# Sequence changes in a minibinder against the HigA antidote protein

The target was a bacterial HigA family addiction module antidote protein.

Target sequence: MAQQTKAKLDFIHPGEILALDFLEPMKITAYQLSKSIGIQQTRISEVIADKRGITADTALRLSRYFGNSAQFWMNLQVQYDLRIAQEKNADVYAQISTVSVA

Starting binder sequence: MPSLFDVFRDLAKKYRAAGMNDAQVKKESKKWFKENPPIFRALSDKDQDFLFDFFLKILKKEEQ

Folding the sequences together gives this model.
């Protein structure tokens, strides 16, 4: 149980956090969010569906709306991006040699 | 798949059954999250405090 919860939390897209941990509990629709922060509803829907990442502009708008930091959203996005890249291309990165400092 | 708030809700239920107040629930939930998900390490202490204060507000609203 605790191991399954930890594994799930390790792979959360920031759009999923937006949808399930912010919008759903507050009963805010994607439409209401789009109107409030001035982003097209289709872009919000794509973020929530894990088809679009959170940009700095979106993070700044979300931070104003929810009262958290833009870094909250950007750090989650960075963590997700690194994990996805590692899952897809680990062999590519492993072949790169670390530079020697003389 | 449980959300971060679903996990928090389950922890809060267990901690309240053990007699903990809101401040203790926040403290113990933060401790649990720091030990488990690496994604939580990406958040600053201020953002972590915001998240749990936010989760407590939502939980209290659900209990009305």
């Amino acid at each position: 149980m605790a191991q399954q919860t930890k594994a799930k939390l390790d792979f959360i897209h920031p759009g999923e956090i937006l949808a399930l941990d912010f919008l759903e509990p507050m009963k805010i629709t994607a439409y209401q969010l789009s109107k409030s922060i001035g982003i097209q509803q289709t872009r919000i829907s794509e973020v929530i569906a894990d088809k679009r990442g959170i940009t700095a502009d979106t993070a700044l708008r979300l931070s104003r709306y929810f009262g958290n930091s833009a870094q909250f959203w950007m750090n989650l996005q960075v963590q997700y991006d690194l994990r996805i890249a590692q899952e897809k291309n680990a062999d590519v990165y492993a072949q790169i040699s670390t530079v020697s400092v003389a | 798949m449980p959300s971060l708030f679903d996990v928090f809700r389950d922890l809060a239920k267990k901690y309240r059954a053990a007699g903990m107040n809101d401040a203790q629930v926040k403290k113990e939930s933060k401790k649990w999250f720091k030990e488990n998900p690496p994604i939580f390490r990406a958040l600053s202490d201020k953002d972590q405090d915001f998240l749990f204060d936010f989760f407590l507000k939502i939980l209290k609203k659900e209990e009305q």

All structures here were predicted, and every outcome was computed from the modelled interface rather than measured.

## Mutant 1: p.Leu4Phe, p.Asn36Tyr and p.Ala42Gly

These changes left predicted affinity about the same. Binder Phe4 kept leucine's contacts with target Leu9, Ile12, Ile17 and Asp21, and binder Tyr36 still met target Lys6, so neither ring found a new partner. Binder Gly42 retained a backbone hydrogen bond to target Asn75 but lost alanine's packing against Asn75 and Gln79. The starting design remained the parent sequence.

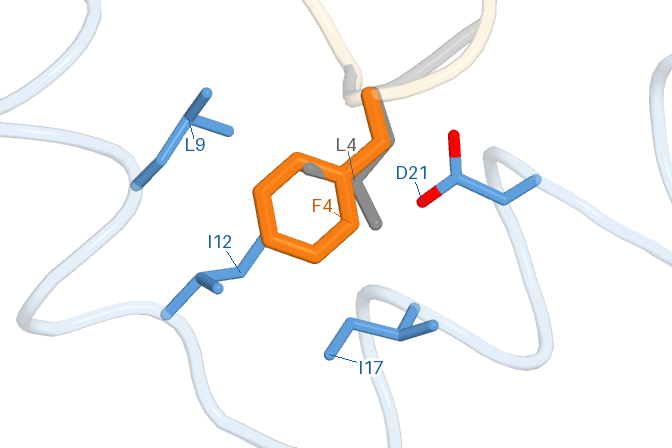
The p.Leu4Phe change beside target Leu9, Ile12, Ile17 and Asp21, with the old side chain gray, the new one orange and target residues blue. In every panel, a dashed line is a polar contact in that particular model; the text counts only contacts that most of the models share.

## Mutant 2: p.Ser3Ala

The predicted effect of p.Ser3Ala was neutral, and it was not kept. This binder loop residue still touched target Leu20, but without its hydroxyl it lost a hydrogen bond to target Asp21. That bond apparently contributed little.

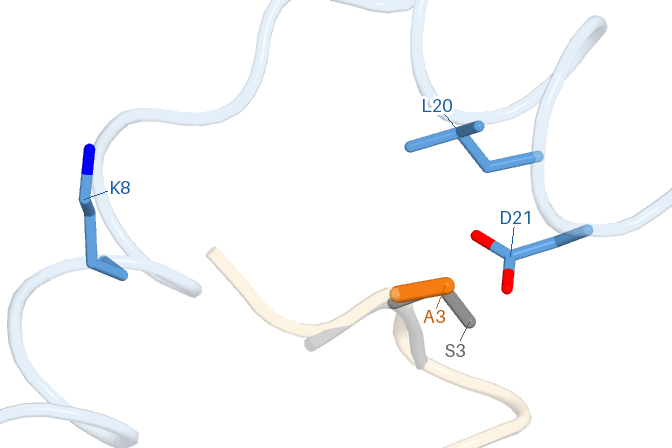
The p.Ser3Ala change with target Lys8, Leu20 and Asp21.

## Mutant 3: p.Ala42Gly, p.Phe50Gln and p.Ile58Ser

The modelled interaction got weaker, and the mutant was dropped. In the binder's fourth helix, Gln50 gained a hydrogen bond to the target Gly67 backbone but lost contact with target Phe22. Binder Ser58 only grazed target Pro25, where isoleucine had rested, and binder Gly42 again gave up packing. Losing nonpolar contact probably outweighed the new bond, although no single change could be blamed.

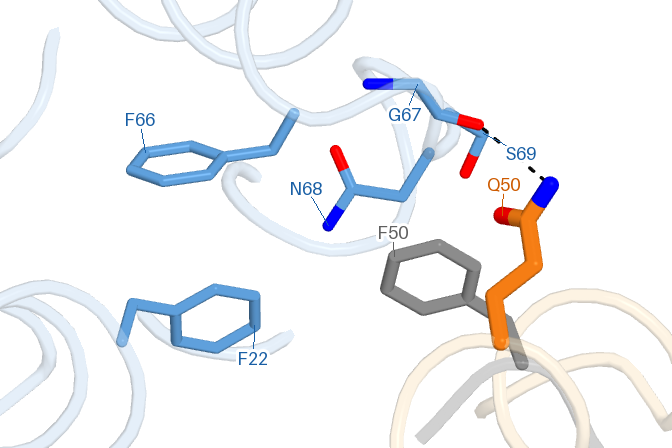
The p.Phe50Gln change with target Phe22, Gly67 and Asn68.

## Mutant 4: p.Phe50Trp

With p.Phe50Trp, predicted affinity increased greatly, and this became the parent sequence. Binder Trp50 preserved phenylalanine's contacts with target Phe22, Gly67 and Asn68, reached Phe66 as well, and hydrogen-bonded to the Gly67 backbone. Tryptophan combines a broad aromatic face with an NH donor, which plausibly suited a site offering both aromatic rings and a backbone carbonyl. Glutamine had supplied the bond without the ring.

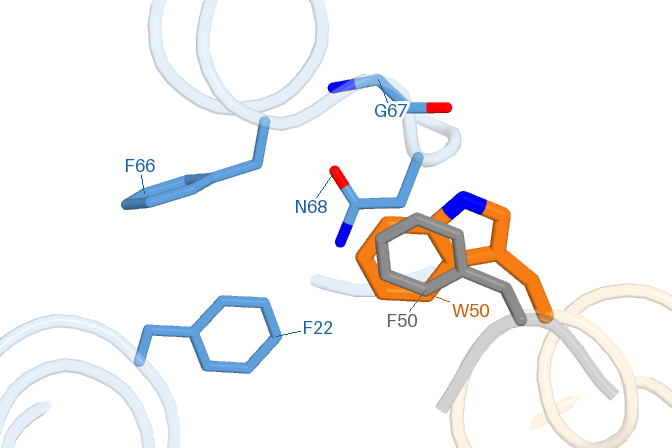
The p.Phe50Trp change among target Phe22, Phe66, Gly67 and Asn68.

## Mutant 5: p.Pro37Ser and p.Ile39Thr

The pair came out ahead in the prediction and was carried forward. In the binder's third helix, Ile39 had touched target Ile12, Ile17, Leu76 and Gln79. Threonine stayed against Ile17 and hydrogen-bonded to the Ile12 backbone. Binder Ser37 remained beside target Leu9, while binder Asn36 gained a backbone-to-backbone hydrogen bond with that leucine. Removing proline may have let the binder's loop settle against the target's, but the two changes were not tested separately.

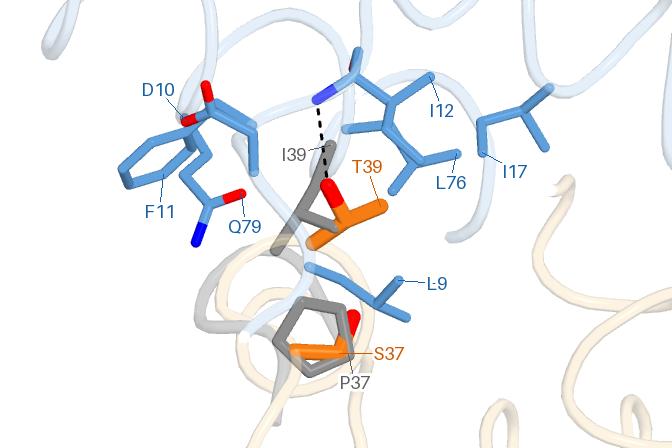
The p.Ile39Thr and p.Pro37Ser changes with target Leu9, Ile12, Ile17, Leu76 and Gln79.

## Mutant 6: p.Phe5Arg and p.Thr39Ile

This combination was predicted to impair binding and was discarded. Binder Arg5 kept the contacts with target Asp21 and Pro25 and added a salt bridge to Glu24. However, binder Ile39 lacked threonine's hydrogen bond to target Ile12, and the bond between binder Asn36 and target Leu9 also disappeared. The salt bridge seemingly could not offset these losses.

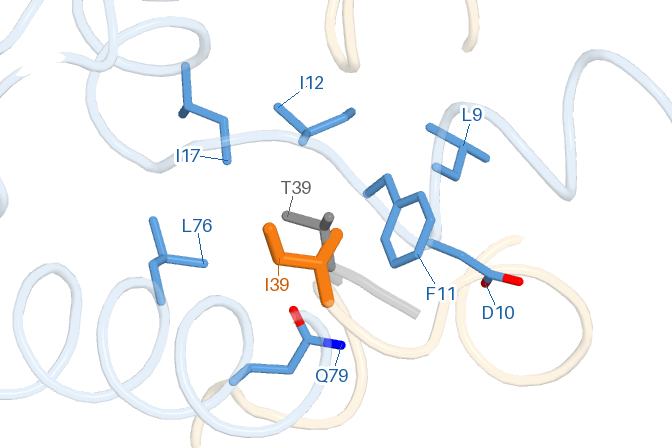
The p.Thr39Ile change near target Leu9, Ile12 and Ile17.

## Mutant 7: p.Asn36Met, p.Ser37Leu and p.Phe55Leu

Predicted affinity decreased, so the parent sequence stood. Binder Met36 lost the backbone bond to target Leu9 and merely brushed Lys6, although binder Leu37 still touched target Leu9. Binder Leu55 no longer reached target Asp21 as phenylalanine had. Either the disturbed loop pairing or the lost packing could have been responsible.

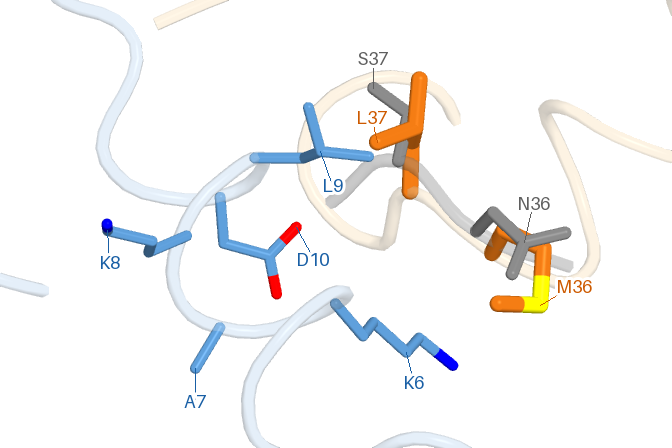
The p.Asn36Met and p.Ser37Leu changes alongside target Lys6 through Asp10.

## Mutant 8: p.Phe5Leu, p.Phe52Leu and p.Phe54His

The modelled interaction got stronger, and all three changes entered the parent sequence. Binder His54 stayed against target Phe22 and Met26 while adding a hydrogen bond to the Asp21 backbone. Binder Leu5 preserved the contacts with target Asp21 and Pro25, and binder position 52 had no lasting target contact before or after. Histidine, another ring able to hydrogen-bond, offered the most visible explanation, but its effect was not isolated.

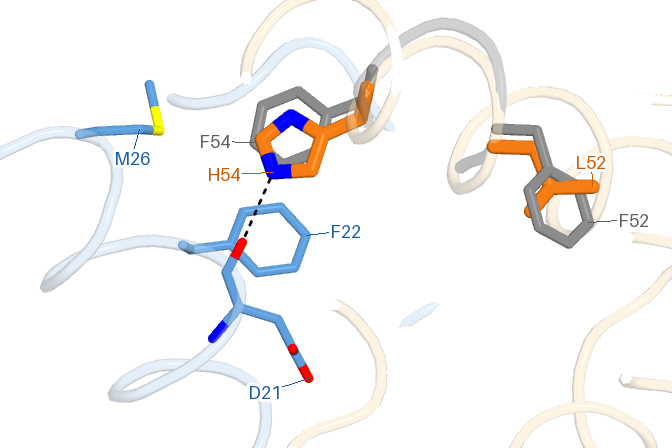
The p.Phe54His and p.Phe52Leu changes with target Asp21, Phe22 and Met26.

## Mutant 9: p.Pro38Asp

The p.Pro38Asp mutant came out level in the prediction and was not adopted. Binder Pro38 had lain against target Leu9, Asp10 and Phe11. Of these, aspartate kept only Asp10, bringing like charges together, but its backbone gained a hydrogen bond to target Gln79. The gain and the costs may have cancelled.

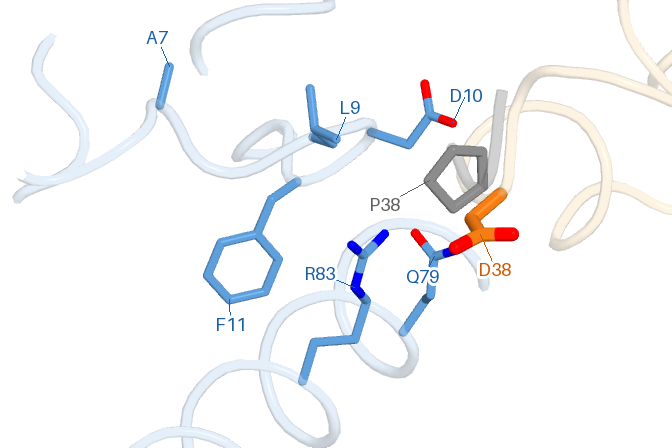
The p.Pro38Asp change with target Leu9, Asp10, Phe11 and Gln79.

## Mutant 10: p.Met1Val, p.Leu5Pro and p.Ser37Arg

The predicted effect was strongly negative, and none of the changes was kept. Binder Pro5 lost the backbone hydrogen bond to target Asp21, and neighboring binder Leu4 left target Ile12 and Ile17. Proline has no backbone NH to donate and may also have distorted the first helix. Binder Arg37 lost contact with target Leu9 while binder Val1 gained it, so proline need not have been the only cause.

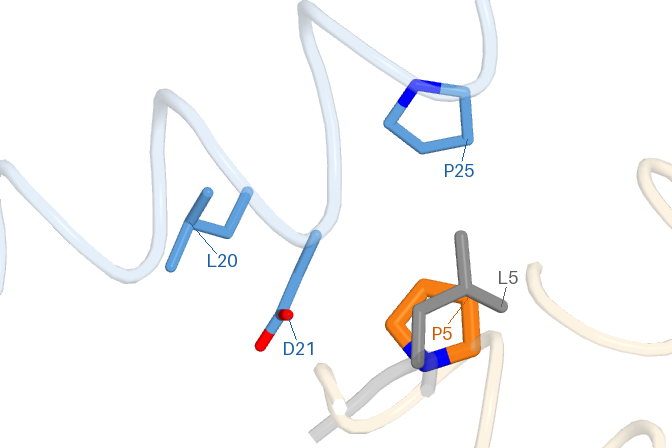
The p.Leu5Pro change beside target Leu20, Asp21 and Pro25.

## Mutant 11: p.Glu35Asn

Predicted affinity was essentially unchanged by p.Glu35Asn, and the parent sequence was retained. Neither side chain at this position in the binder's second helix engaged the target consistently, which fit the outcome.

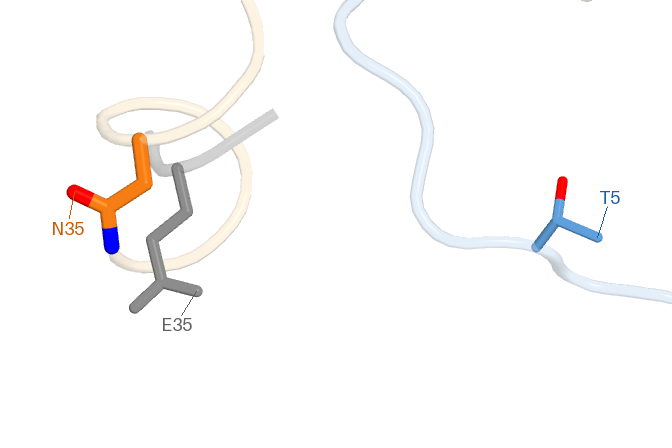
The p.Glu35Asn change with target Thr5.

## Mutant 12: p.Leu43Phe, p.Leu51Phe and p.Ile58Thr

This mutant came out behind in the prediction and was set aside. Binder Phe43 met target Phe72 and Leu76 just as leucine had, and binder Phe51 added target Asp21 to its contacts with Phe22 and Phe72. Binder Thr58, like serine earlier, scarcely reached target Pro25. That loss, or crowding by the larger rings, might explain the result.

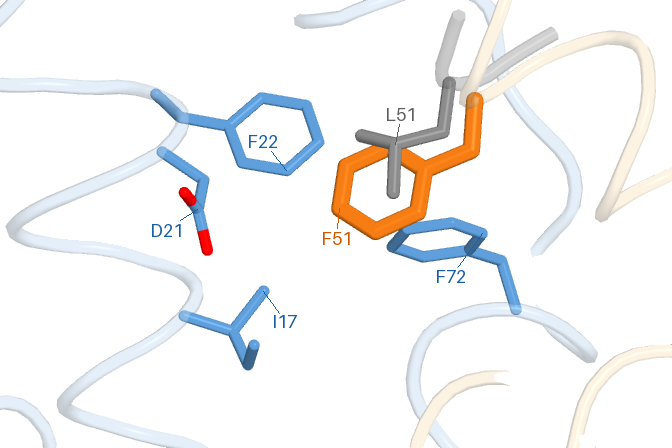
The p.Leu51Phe change among target Ile17, Asp21, Phe22 and Phe72.

## Mutant 13: p.Ser3Ala and p.Leu4Pro

Together these changes weakened the modelled interaction and were rejected. Binder Ala3 still touched target Leu20, whereas binder Pro4 lost both the contact with target Ile17 and the backbone hydrogen bond to Asp21. Because p.Ser3Ala alone had been neutral in an earlier parent sequence, proline, with its missing NH, was the likelier cause.

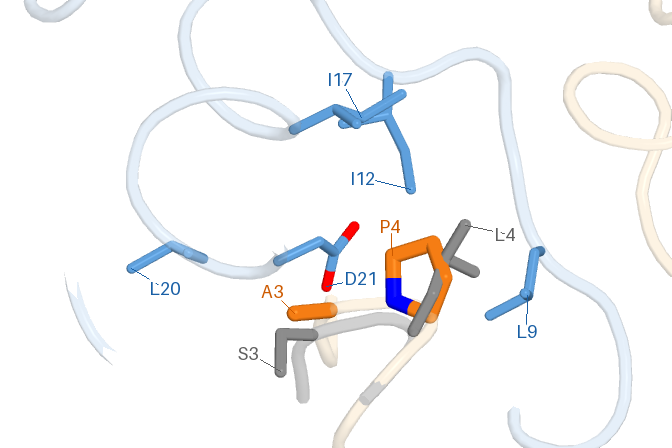
The p.Leu4Pro and p.Ser3Ala changes with target Ile12, Ile17, Leu20 and Asp21.

## Mutant 14: p.Trp32Phe, p.Thr39Ile and p.Trp50Phe

The predicted effect was negative, leaving the parent sequence in place. Binder Phe50 lost target Phe66 and the hydrogen bond to Gly67. Binder Ile39 lost the bond to target Ile12, and binder Asn36 again parted from the target Leu9 backbone. Binder Phe32 touched target Thr5 instead of Leu9. The result was consistent with undoing earlier gains, though each change's share was unknown.

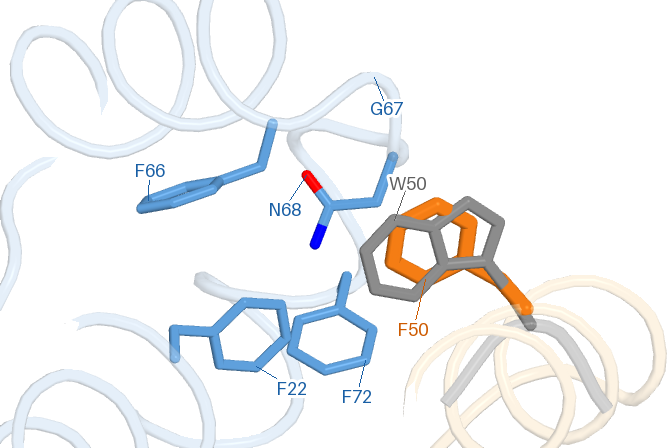
The p.Trp50Phe change with target Phe22, Phe66, Gly67, Asn68 and Phe72.

## Mutant 15: p.Glu35Ala

The p.Glu35Ala change was predicted neither to improve nor to impair binding and was not kept. Binder Ala35 only skimmed target Lys8, and glutamate had held no stable contact, again suggesting that this charge mattered little.

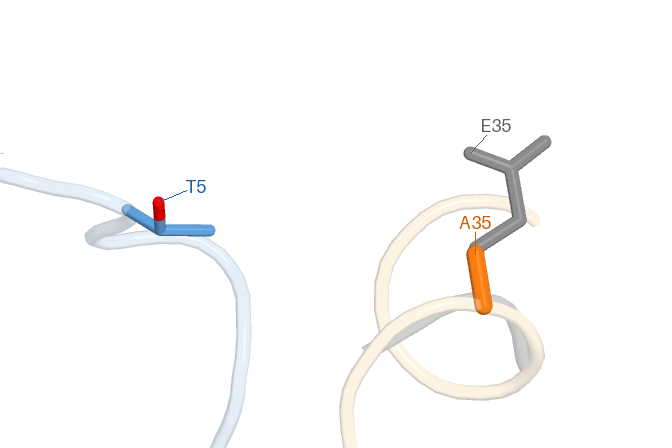
The p.Glu35Ala change with target Thr5.

## Mutant 16: p.Met20Leu

The modelled interaction held steady with p.Met20Leu, which was not carried forward. This binder loop position made no persistent target contact with either side chain.

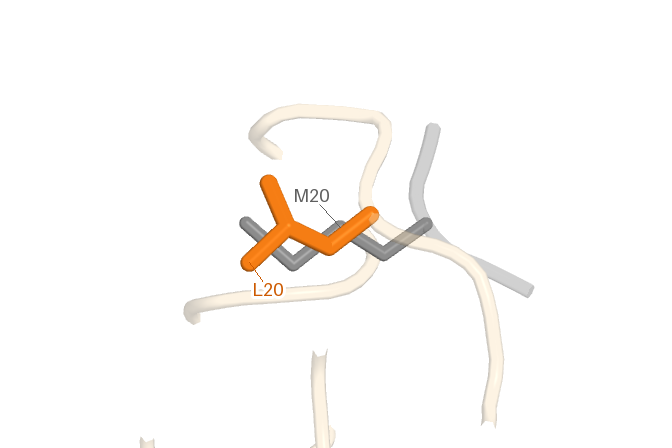
The p.Met20Leu change, with no target residue near enough to draw.

## The final design and what the predictions favor

Mutant 8 was the best design overall, far ahead of the start in the prediction and with a confidently modelled interface. It carried p.Phe5Leu, p.Pro37Ser, p.Ile39Thr, p.Phe50Trp, p.Phe52Leu and p.Phe54His.

Final binder sequence: MPSLLDVFRDLAKKYRAAGMNDAQVKKESKKWFKENSPTFRALSDKDQDWLLDHFLKILKKEEQ

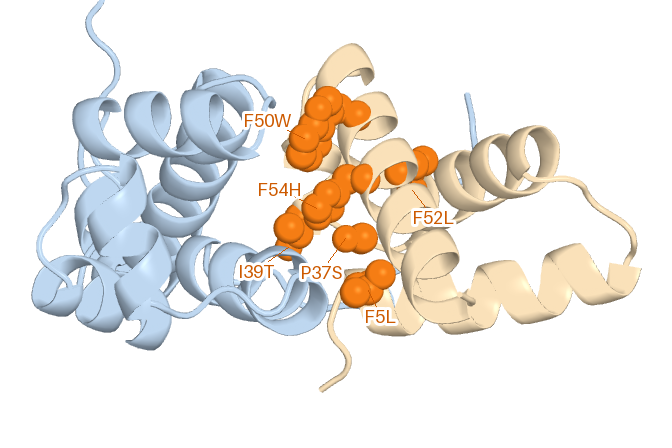
The whole final complex, with the target pale blue, the binder pale orange and side chains that differ from the start as orange spheres.

The predictions favored side chains that combined nonpolar packing with a hydrogen bond to the target's backbone. The clearest case was binder Trp50, against target Phe22, Phe66 and Gly67. Binder Thr39 beside target Ile12 and binder His54 beside target Asp21 followed the same pattern, although both arrived with other changes.

The favored binder also had nonpolar side chains at positions 4 and 5, with backbones bonded to target Asp21, and kept its Asn36 and Ser37 against target Leu9. Binder Leu43 and Leu51 covered target Phe72, and binder Ile58 covered target Pro25. Binder positions 3, 20, 35 and 38 tolerated the single changes tried.

The predictions argued against proline at binder positions 4 or 5, isoleucine at 39, smaller replacements for Trp50 and short polar side chains at 58, though most of these warnings came from mutants with several changes.